# Interface mutations in a minibinder against a Daphnia FAS1 domain

A glutamine on one helix of the target, a FAS1 domain-containing protein from Daphnia, meets both a loop and a helix of an 87-residue minibinder. All structures and binding outcomes described here are computed predictions, and none is an experimental measurement.

Target sequence: MKLSLLFLGLFLVATSLSNPAPESIMELLLKARQDRLSTLVQAIQAAGLAETLQKEGPFTLFAPVNDAFKKLPEESVAKLTATPTELKKFLLRHVVKGNIPLSELKTGDLTSLEGGISKITVSAPDNITVDKAKIYAPMNLTSTTAVNGVIHFIDHVLLP

Starting binder sequence: MSLREELIELQEQLRELLRGDERRIRRVGRRYYRQVRRLLGRIERWFRRRGLEPPPISRPFDPNDPDVRQVVYLMILYLRGAIDRMQ

Predicted complex (target, then binder):
Amino acid sequence: MKLSLLFLGLFLVATSLSNPAPESIMELLLKARQDRLSTLVQAIQAAGLAETLQKEGPFTLFAPVNDAFKKLPEESVAKLTATPTELKKFLLRHVVKGNIPLSELKTGDLTSLEGGISKITVSAPDNITVDKAKIYAPMNLTSTTAVNGVIHFIDHVLLP
Amino acid sequence: MSLREELIELQEQLRELLRGDERRIRRVGRRYYRQVRRLLGRIERWFRRRGLEPPPISRPFDPNDPDVRQVVYLMILYLRGAIDRMQ
């Protein structure tokens, strides 16, 4: 069995601390590298969703990295940043109720908290898409387990 | 003009800037970087005088960032959060 990023993360914390504290989705996002997730974090904070991702759940978050935002058409960027309502809808499109780890994702439909459908396609254990977005599978950028859910990093934003 | 109205106007200007190409964004965006950074002190004081937390910033606004569109996105989102909290 291969070490997962979860095991590697727990191993590093265990060598520093006797019993690492579990972390929420929001805490894990805040600890992430600023050059990878800063746009998503800023959007969550602007929309007032930080407390939800800190305290509620369980959630599965399909988290676009900074490079995913760069692929957005300019009209989509203008719309999603125009009002707090549009920004919040955009973010909730990326959240599914429930804790669905990578190994439990199956080809089929999931309904986001916004109400839109996310089409999951599993073509191989390391080749899973959500609509047209690919879930990252490299060892140093895989899904991250939180106390209140799970985060899957994706290479495109999800649009209605 | 109130501080909130200044932020609304600045955010609208930054959204319009995103319609330009990278060369225009880099050239014109430096004026907006200076304007946002100058306003940060006023924004923080506005919140603290009222016993409120200032809006968080996920990443410093760096005018020399190689990804110029990313920094403009961050400024627009920061201003969105600040404006909405000033009601």

That glutamine is target Gln42. In the starting complex it forms hydrogen bonds with Pro56 and Ser58 of the binder loop and lies against Leu74 and Leu77 of binder helix 3. Each design is compared with the baseline, the best design up to that point.

## The loop and helix 3 around target Gln42

Mutating binder isoleucine 57 to phenylalanine sharply reduces predicted engagement relative to the starting design. Either loop residue only grazes target Gln42. Binder Gln70 gains a hydrogen bond to target Ser38, while the backbone of binder Ser58 loses one to target Gln34. These shifts do not readily explain so large a loss.

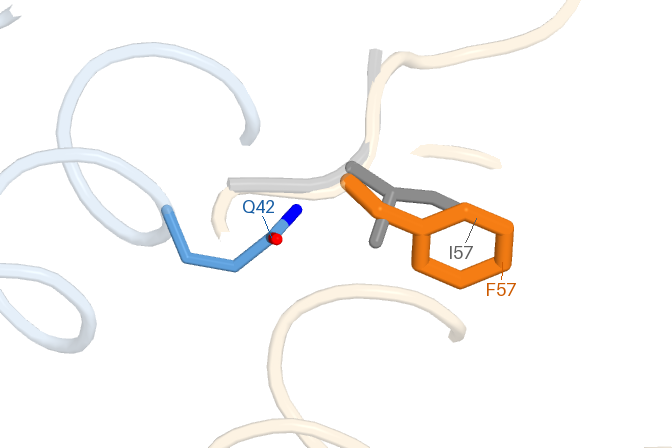
Isoleucine 57 to phenylalanine is shown beside target Gln42, with the old side chain gray, the new one orange and the target blue. Dashes in these pictures mark polar contacts in a single prediction; some don't hold up in repeat predictions, and the text doesn't count them.

With binder leucine 74 changed to valine, predicted affinity rises, and this design becomes the baseline. The shorter helix 3 side chain still rests against target Ser38 and Gln42. Elsewhere, binder Arg15 gains a hydrogen bond to target Thr81, and binder Tyr73 gains one to the backbone of target Phe69, although binder Ser58 loses its bond to target Gln34 and its packing against Gln42. A smaller residue may let the helices settle more favorably on the target.

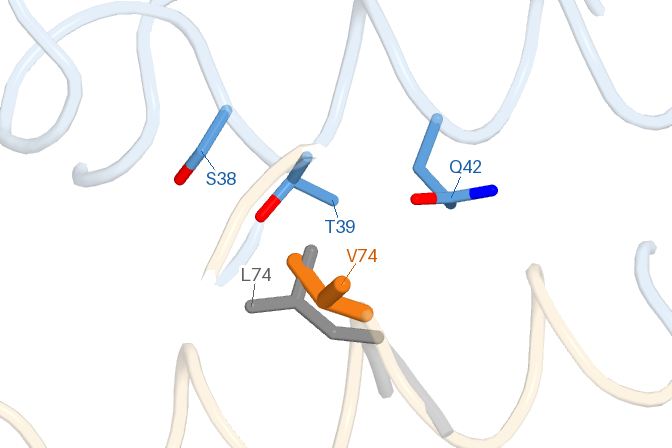
Leucine 74 to valine is shown with target Ser38, Thr39 and Gln42.

For binder serine 58 to aspartate, the computed result is a large loss of binding. The serine hydrogen-bonds to target Gln42 and the backbone of Ser38. Aspartate keeps only the main-chain bond to Gln42 from that network and forms a salt bridge with target Arg33. Neighboring binder Arg59 loses its hold on target Gln34 and its packing against Ser38, suggesting that the new charge pair comes at the cost of the loop's fit.

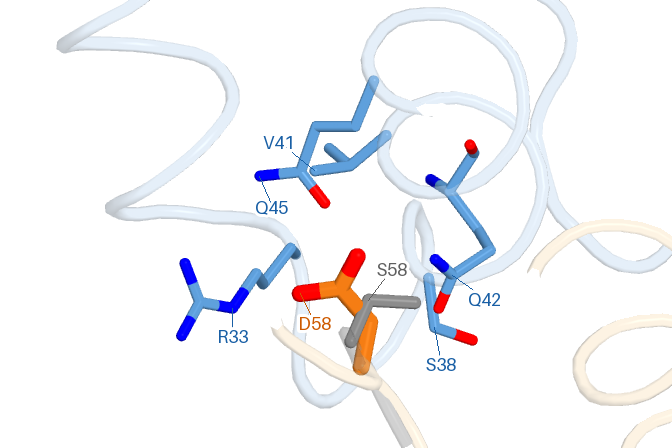
Serine 58 to aspartate is shown with target Arg33, Ser38, Val41, Gln42 and Gln45.

The predicted outcome of binder proline 60 to histidine is much weaker engagement. Proline only brushes target Gln34, whereas histidine lies against Gln34 and Asp35, and binder Arg69 gains a salt bridge to target Glu74. However, hydrogen bonds from binder Arg15 to target Thr81 and from binder Ser58 to target Ser38 disappear. Proline restricts backbone motion, so it may matter more for shaping the loop than for touching the target.

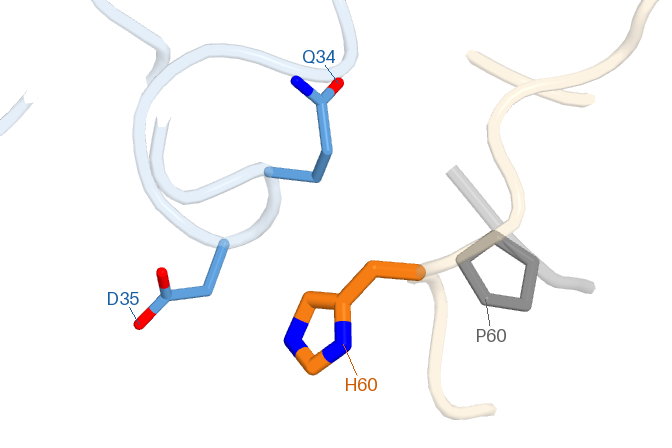
Proline 60 to histidine is shown with target Gln34 and Asp35, with the old binder superimposed on the new pose.

Changing binder tyrosine 78 to leucine greatly reduces modelled engagement. The tyrosine, on helix 3, lies against target Gln42, and its flat ring may suit the glutamine amide better than a branched aliphatic group does. The leucine design cannot be placed reliably on the target, so its contacts are unknown.

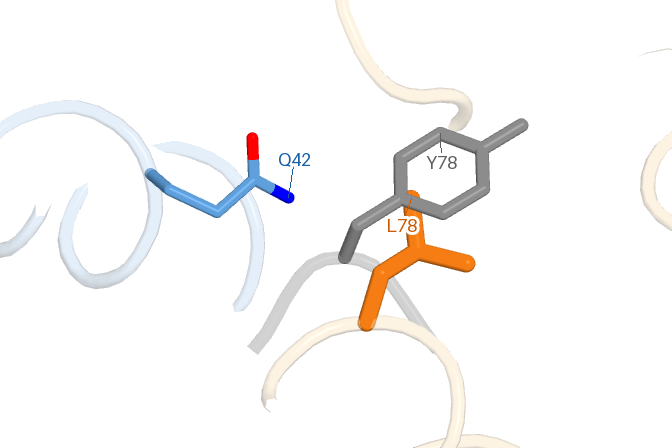
Tyrosine 78 to leucine is shown beside target Gln42.

With binder arginine 59 mutated to serine, predicted affinity falls steeply. The loop arginine lies along target Gln34 and Ser38, hydrogen-bonding to the backbone of the first and to the second. Serine makes only marginal contact with Ser38, and binder Gln70 also loses its bond to the backbone of target Asn66. Serine is polar but appears too short to do the arginine's work.

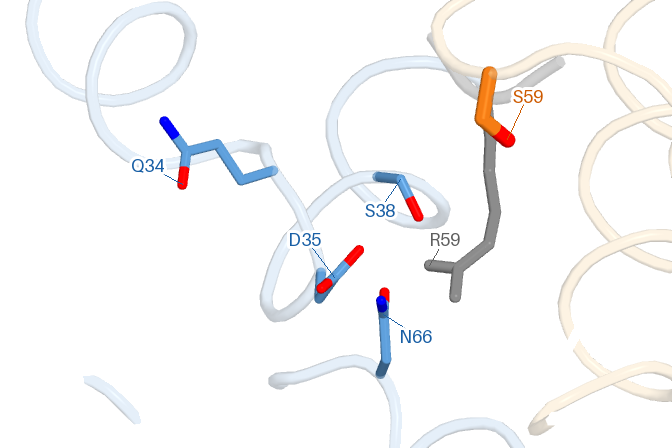
Arginine 59 to serine is shown with target Gln34, Asp35, Ser38 and Asn66.

## Polar contacts near target Ser38 and Thr39

For binder glutamine 70 to lysine, predicted binding drops far below the baseline. This helix 3 glutamine hydrogen-bonds to target Thr39 and the backbone of Asn66, and it sits against target Lys70. No dependable arrangement emerges for the mutant complex, but repulsion between the new lysine and the target's own is a plausible cause.

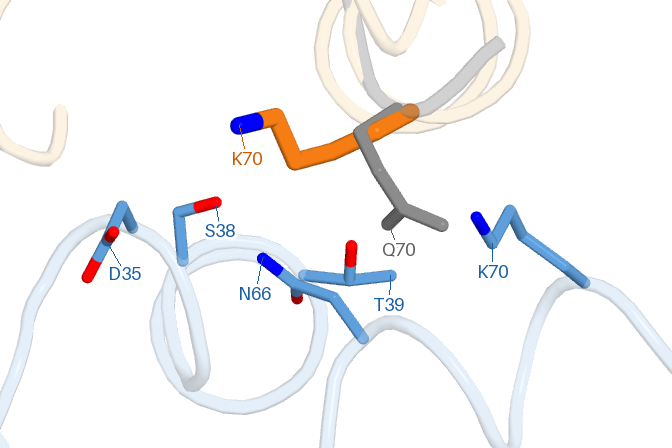
Glutamine 70 to lysine is shown with target Asp35, Ser38, Thr39, Asn66 and Lys70.

The outcome of binder serine 58 to alanine is essentially no change in predicted engagement, and serine is retained. Alanine lacks the hydroxyl and its hydrogen bonds, yet it fits against target Ser38, Val41 and Gln42 and keeps the main-chain bond to Gln42. Taken with the aspartate result, this suggests that a small, uncharged side chain matters more here than the hydroxyl does.

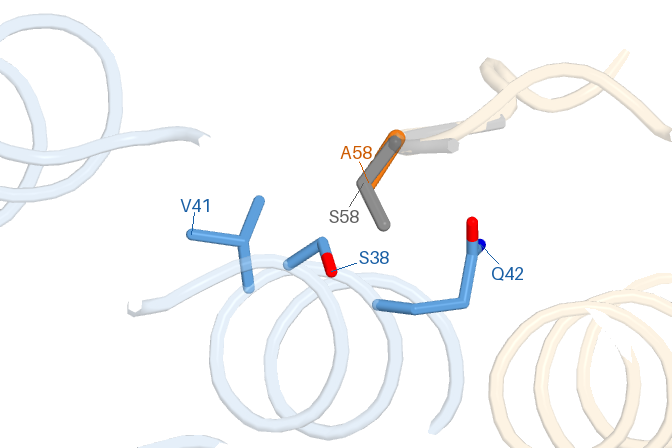
Serine 58 to alanine is shown with target Ser38, Val41 and Gln42.

## The face of helix 3 and the interface edges

Mutating binder leucine 77 to phenylalanine improves predicted engagement, and it joins Val74 in the baseline. Leucine contacts target Thr39, Gln42, Ala43 and Leu87. The ring keeps all of these and also reaches target Phe69, Leu80 and Thr81, while binder Tyr73 comes to rest on target Thr39. The larger side chain appears to fill a mostly hydrophobic pocket between target helices that leucine only partly occupies.

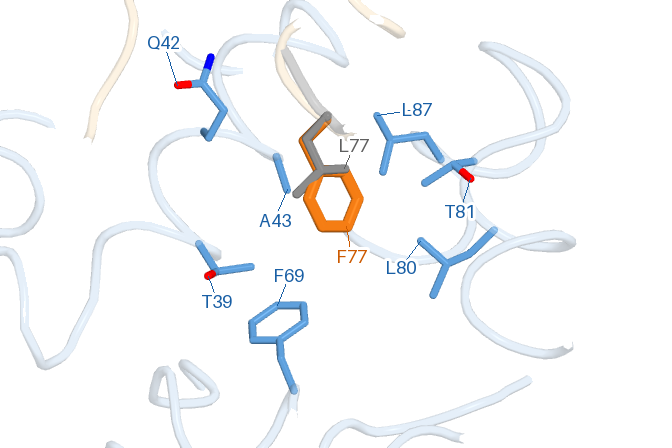
Leucine 77 to phenylalanine is shown with target Thr39, Gln42, Ala43, Phe69, Leu80, Thr81 and Leu87.

With binder isoleucine 57 changed to leucine, expected affinity stays about where it is, and so the baseline stands. Both isomers skim target Gln42 from the loop. Binder Ser58 regains its packing against that glutamine without evident benefit.

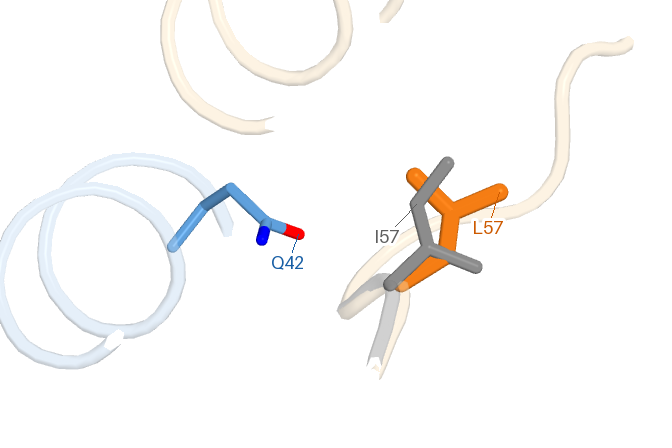
Isoleucine 57 to leucine is shown beside target Gln42.

For binder arginine 85 to leucine, the modelled result is a large loss of binding. Near the end of helix 3, the arginine hydrogen-bonds to the backbone of target Gln45 and Ala46. Leucine has no side-chain donors and finds no lasting contact. The arginine probably anchors this edge by engaging carbonyl groups near the end of the target helix.

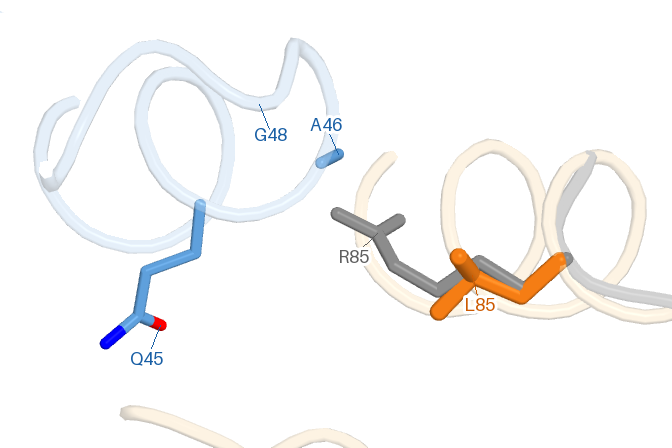
Arginine 85 to leucine is shown with target Gln45, Ala46 and Gly48.

The predicted outcome of binder valine 74 to histidine is a steep decline in engagement. Histidine keeps the contacts with target Ser38 and Gln42, reaches Thr39, and adds hydrogen bonds to Ser38 and Thr39. Meanwhile, binder Ser58 loses contact with target Val41, and binder Arg59 loses its bond to target Gln34 and its packing against Ser38. Bulk at position 74 seems to displace the loop, consistent with valine's advantage over leucine.

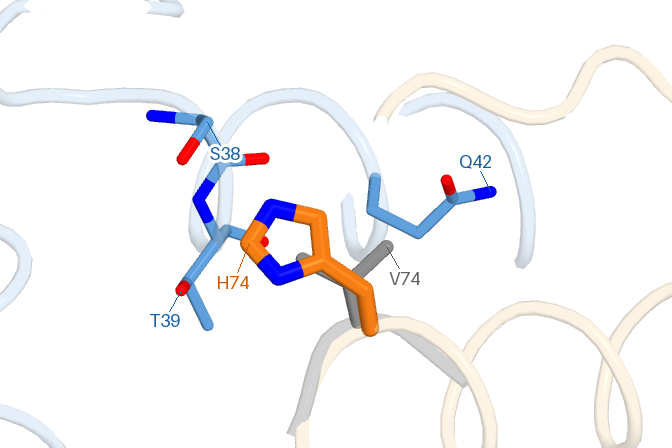
Valine 74 to histidine is shown with target Ser38, Thr39 and Gln42.

## From target Lys70 to the central pocket

Changing binder glutamine 70 to aspartate improves computed engagement, and the mutation is carried forward. Aspartate gives up the bonds to target Thr39 and the Asn66 backbone, instead bonding to the Asn66 side chain and forming a salt bridge with target Lys70. Charge complementarity would account for both this gain and the large loss with lysine at the same position.

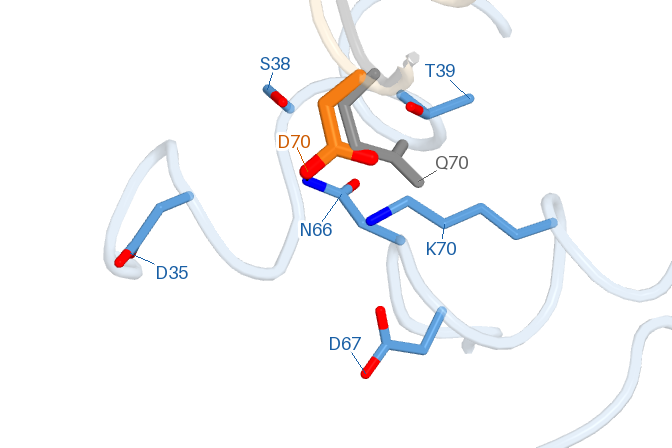
Glutamine 70 to aspartate is shown with target Asp35, Ser38, Thr39, Asn66, Asp67 and Lys70.

With binder isoleucine 57 mutated to serine, predicted affinity is about the same, and isoleucine stays. Serine, like isoleucine, makes only glancing contact with target Gln42. This loop position apparently does not need a hydrophobic side chain.

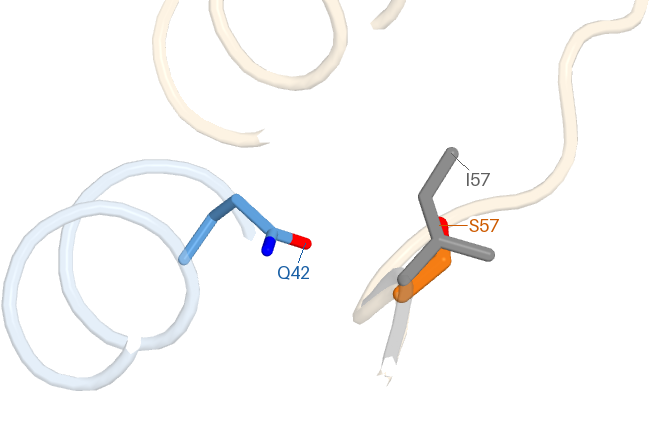
Isoleucine 57 to serine is shown beside target Gln42.

For binder phenylalanine 77 to tyrosine, the result is a loss of predicted binding relative to the baseline. Tyrosine keeps most of the pocket contacts but no longer reaches target Leu80, and binder Tyr73 separates from target Thr39. The added hydroxyl is probably hard to accommodate in these largely nonpolar surroundings and may shift the ring.

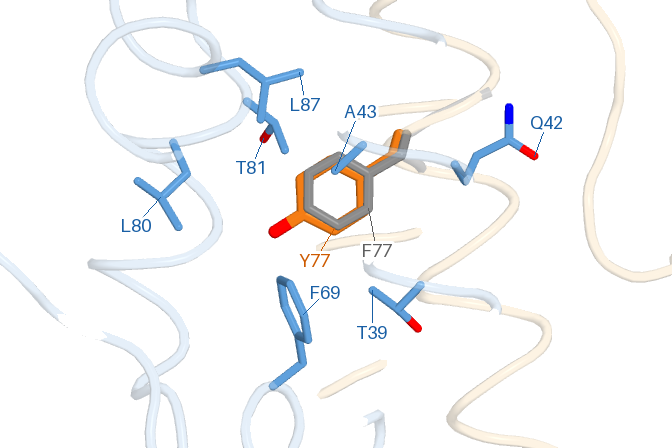
Phenylalanine 77 to tyrosine is shown with target Thr39, Gln42, Ala43, Phe69, Leu80, Thr81 and Leu87.

## The interface as a whole

The best design combines leucine 74 to valine, leucine 77 to phenylalanine and glutamine 70 to aspartate, all on binder helix 3. It is predicted to bind far better than the starting design.

Final binder sequence: MSLREELIELQEQLRELLRGDERRIRRVGRRYYRQVRRLLGRIERWFRRRGLEPPPISRPFDPNDPDVRDVVYVMIFYLRGAIDRMQ

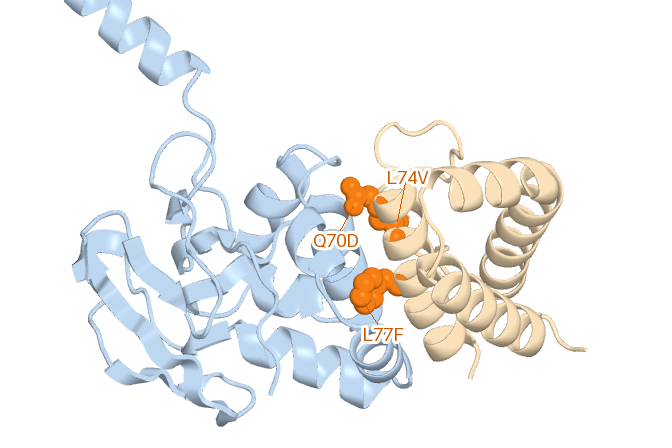
The final complex is shown with the target pale blue, the binder pale orange and the side chains that differ from the start as orange spheres.

The predictions favor a binder helix with a nonpolar aromatic ring at position 77 for the pocket lined by target Phe69, Leu80 and Leu87. They also favor a compact residue at 74 against target Ser38 and Gln42, and an acidic one at 70 beside target Lys70. Binder Tyr78 against target Gln42, Arg59 and Arg85 against the target backbone, and Pro60 in the loop all appear worth keeping, though each is tested against only one substitute. Binder position 58 suits a small neutral residue, while 57 accepts isoleucine, leucine or serine.

On the binder, the predictions disfavor phenylalanine at 57, aspartate at 58, positive charge at 70, bulk at 74 and a ring hydroxyl at 77. They also argue against adding hydrogen bonds or salt bridges that cost the loop its existing contacts with target Gln34 and Ser38.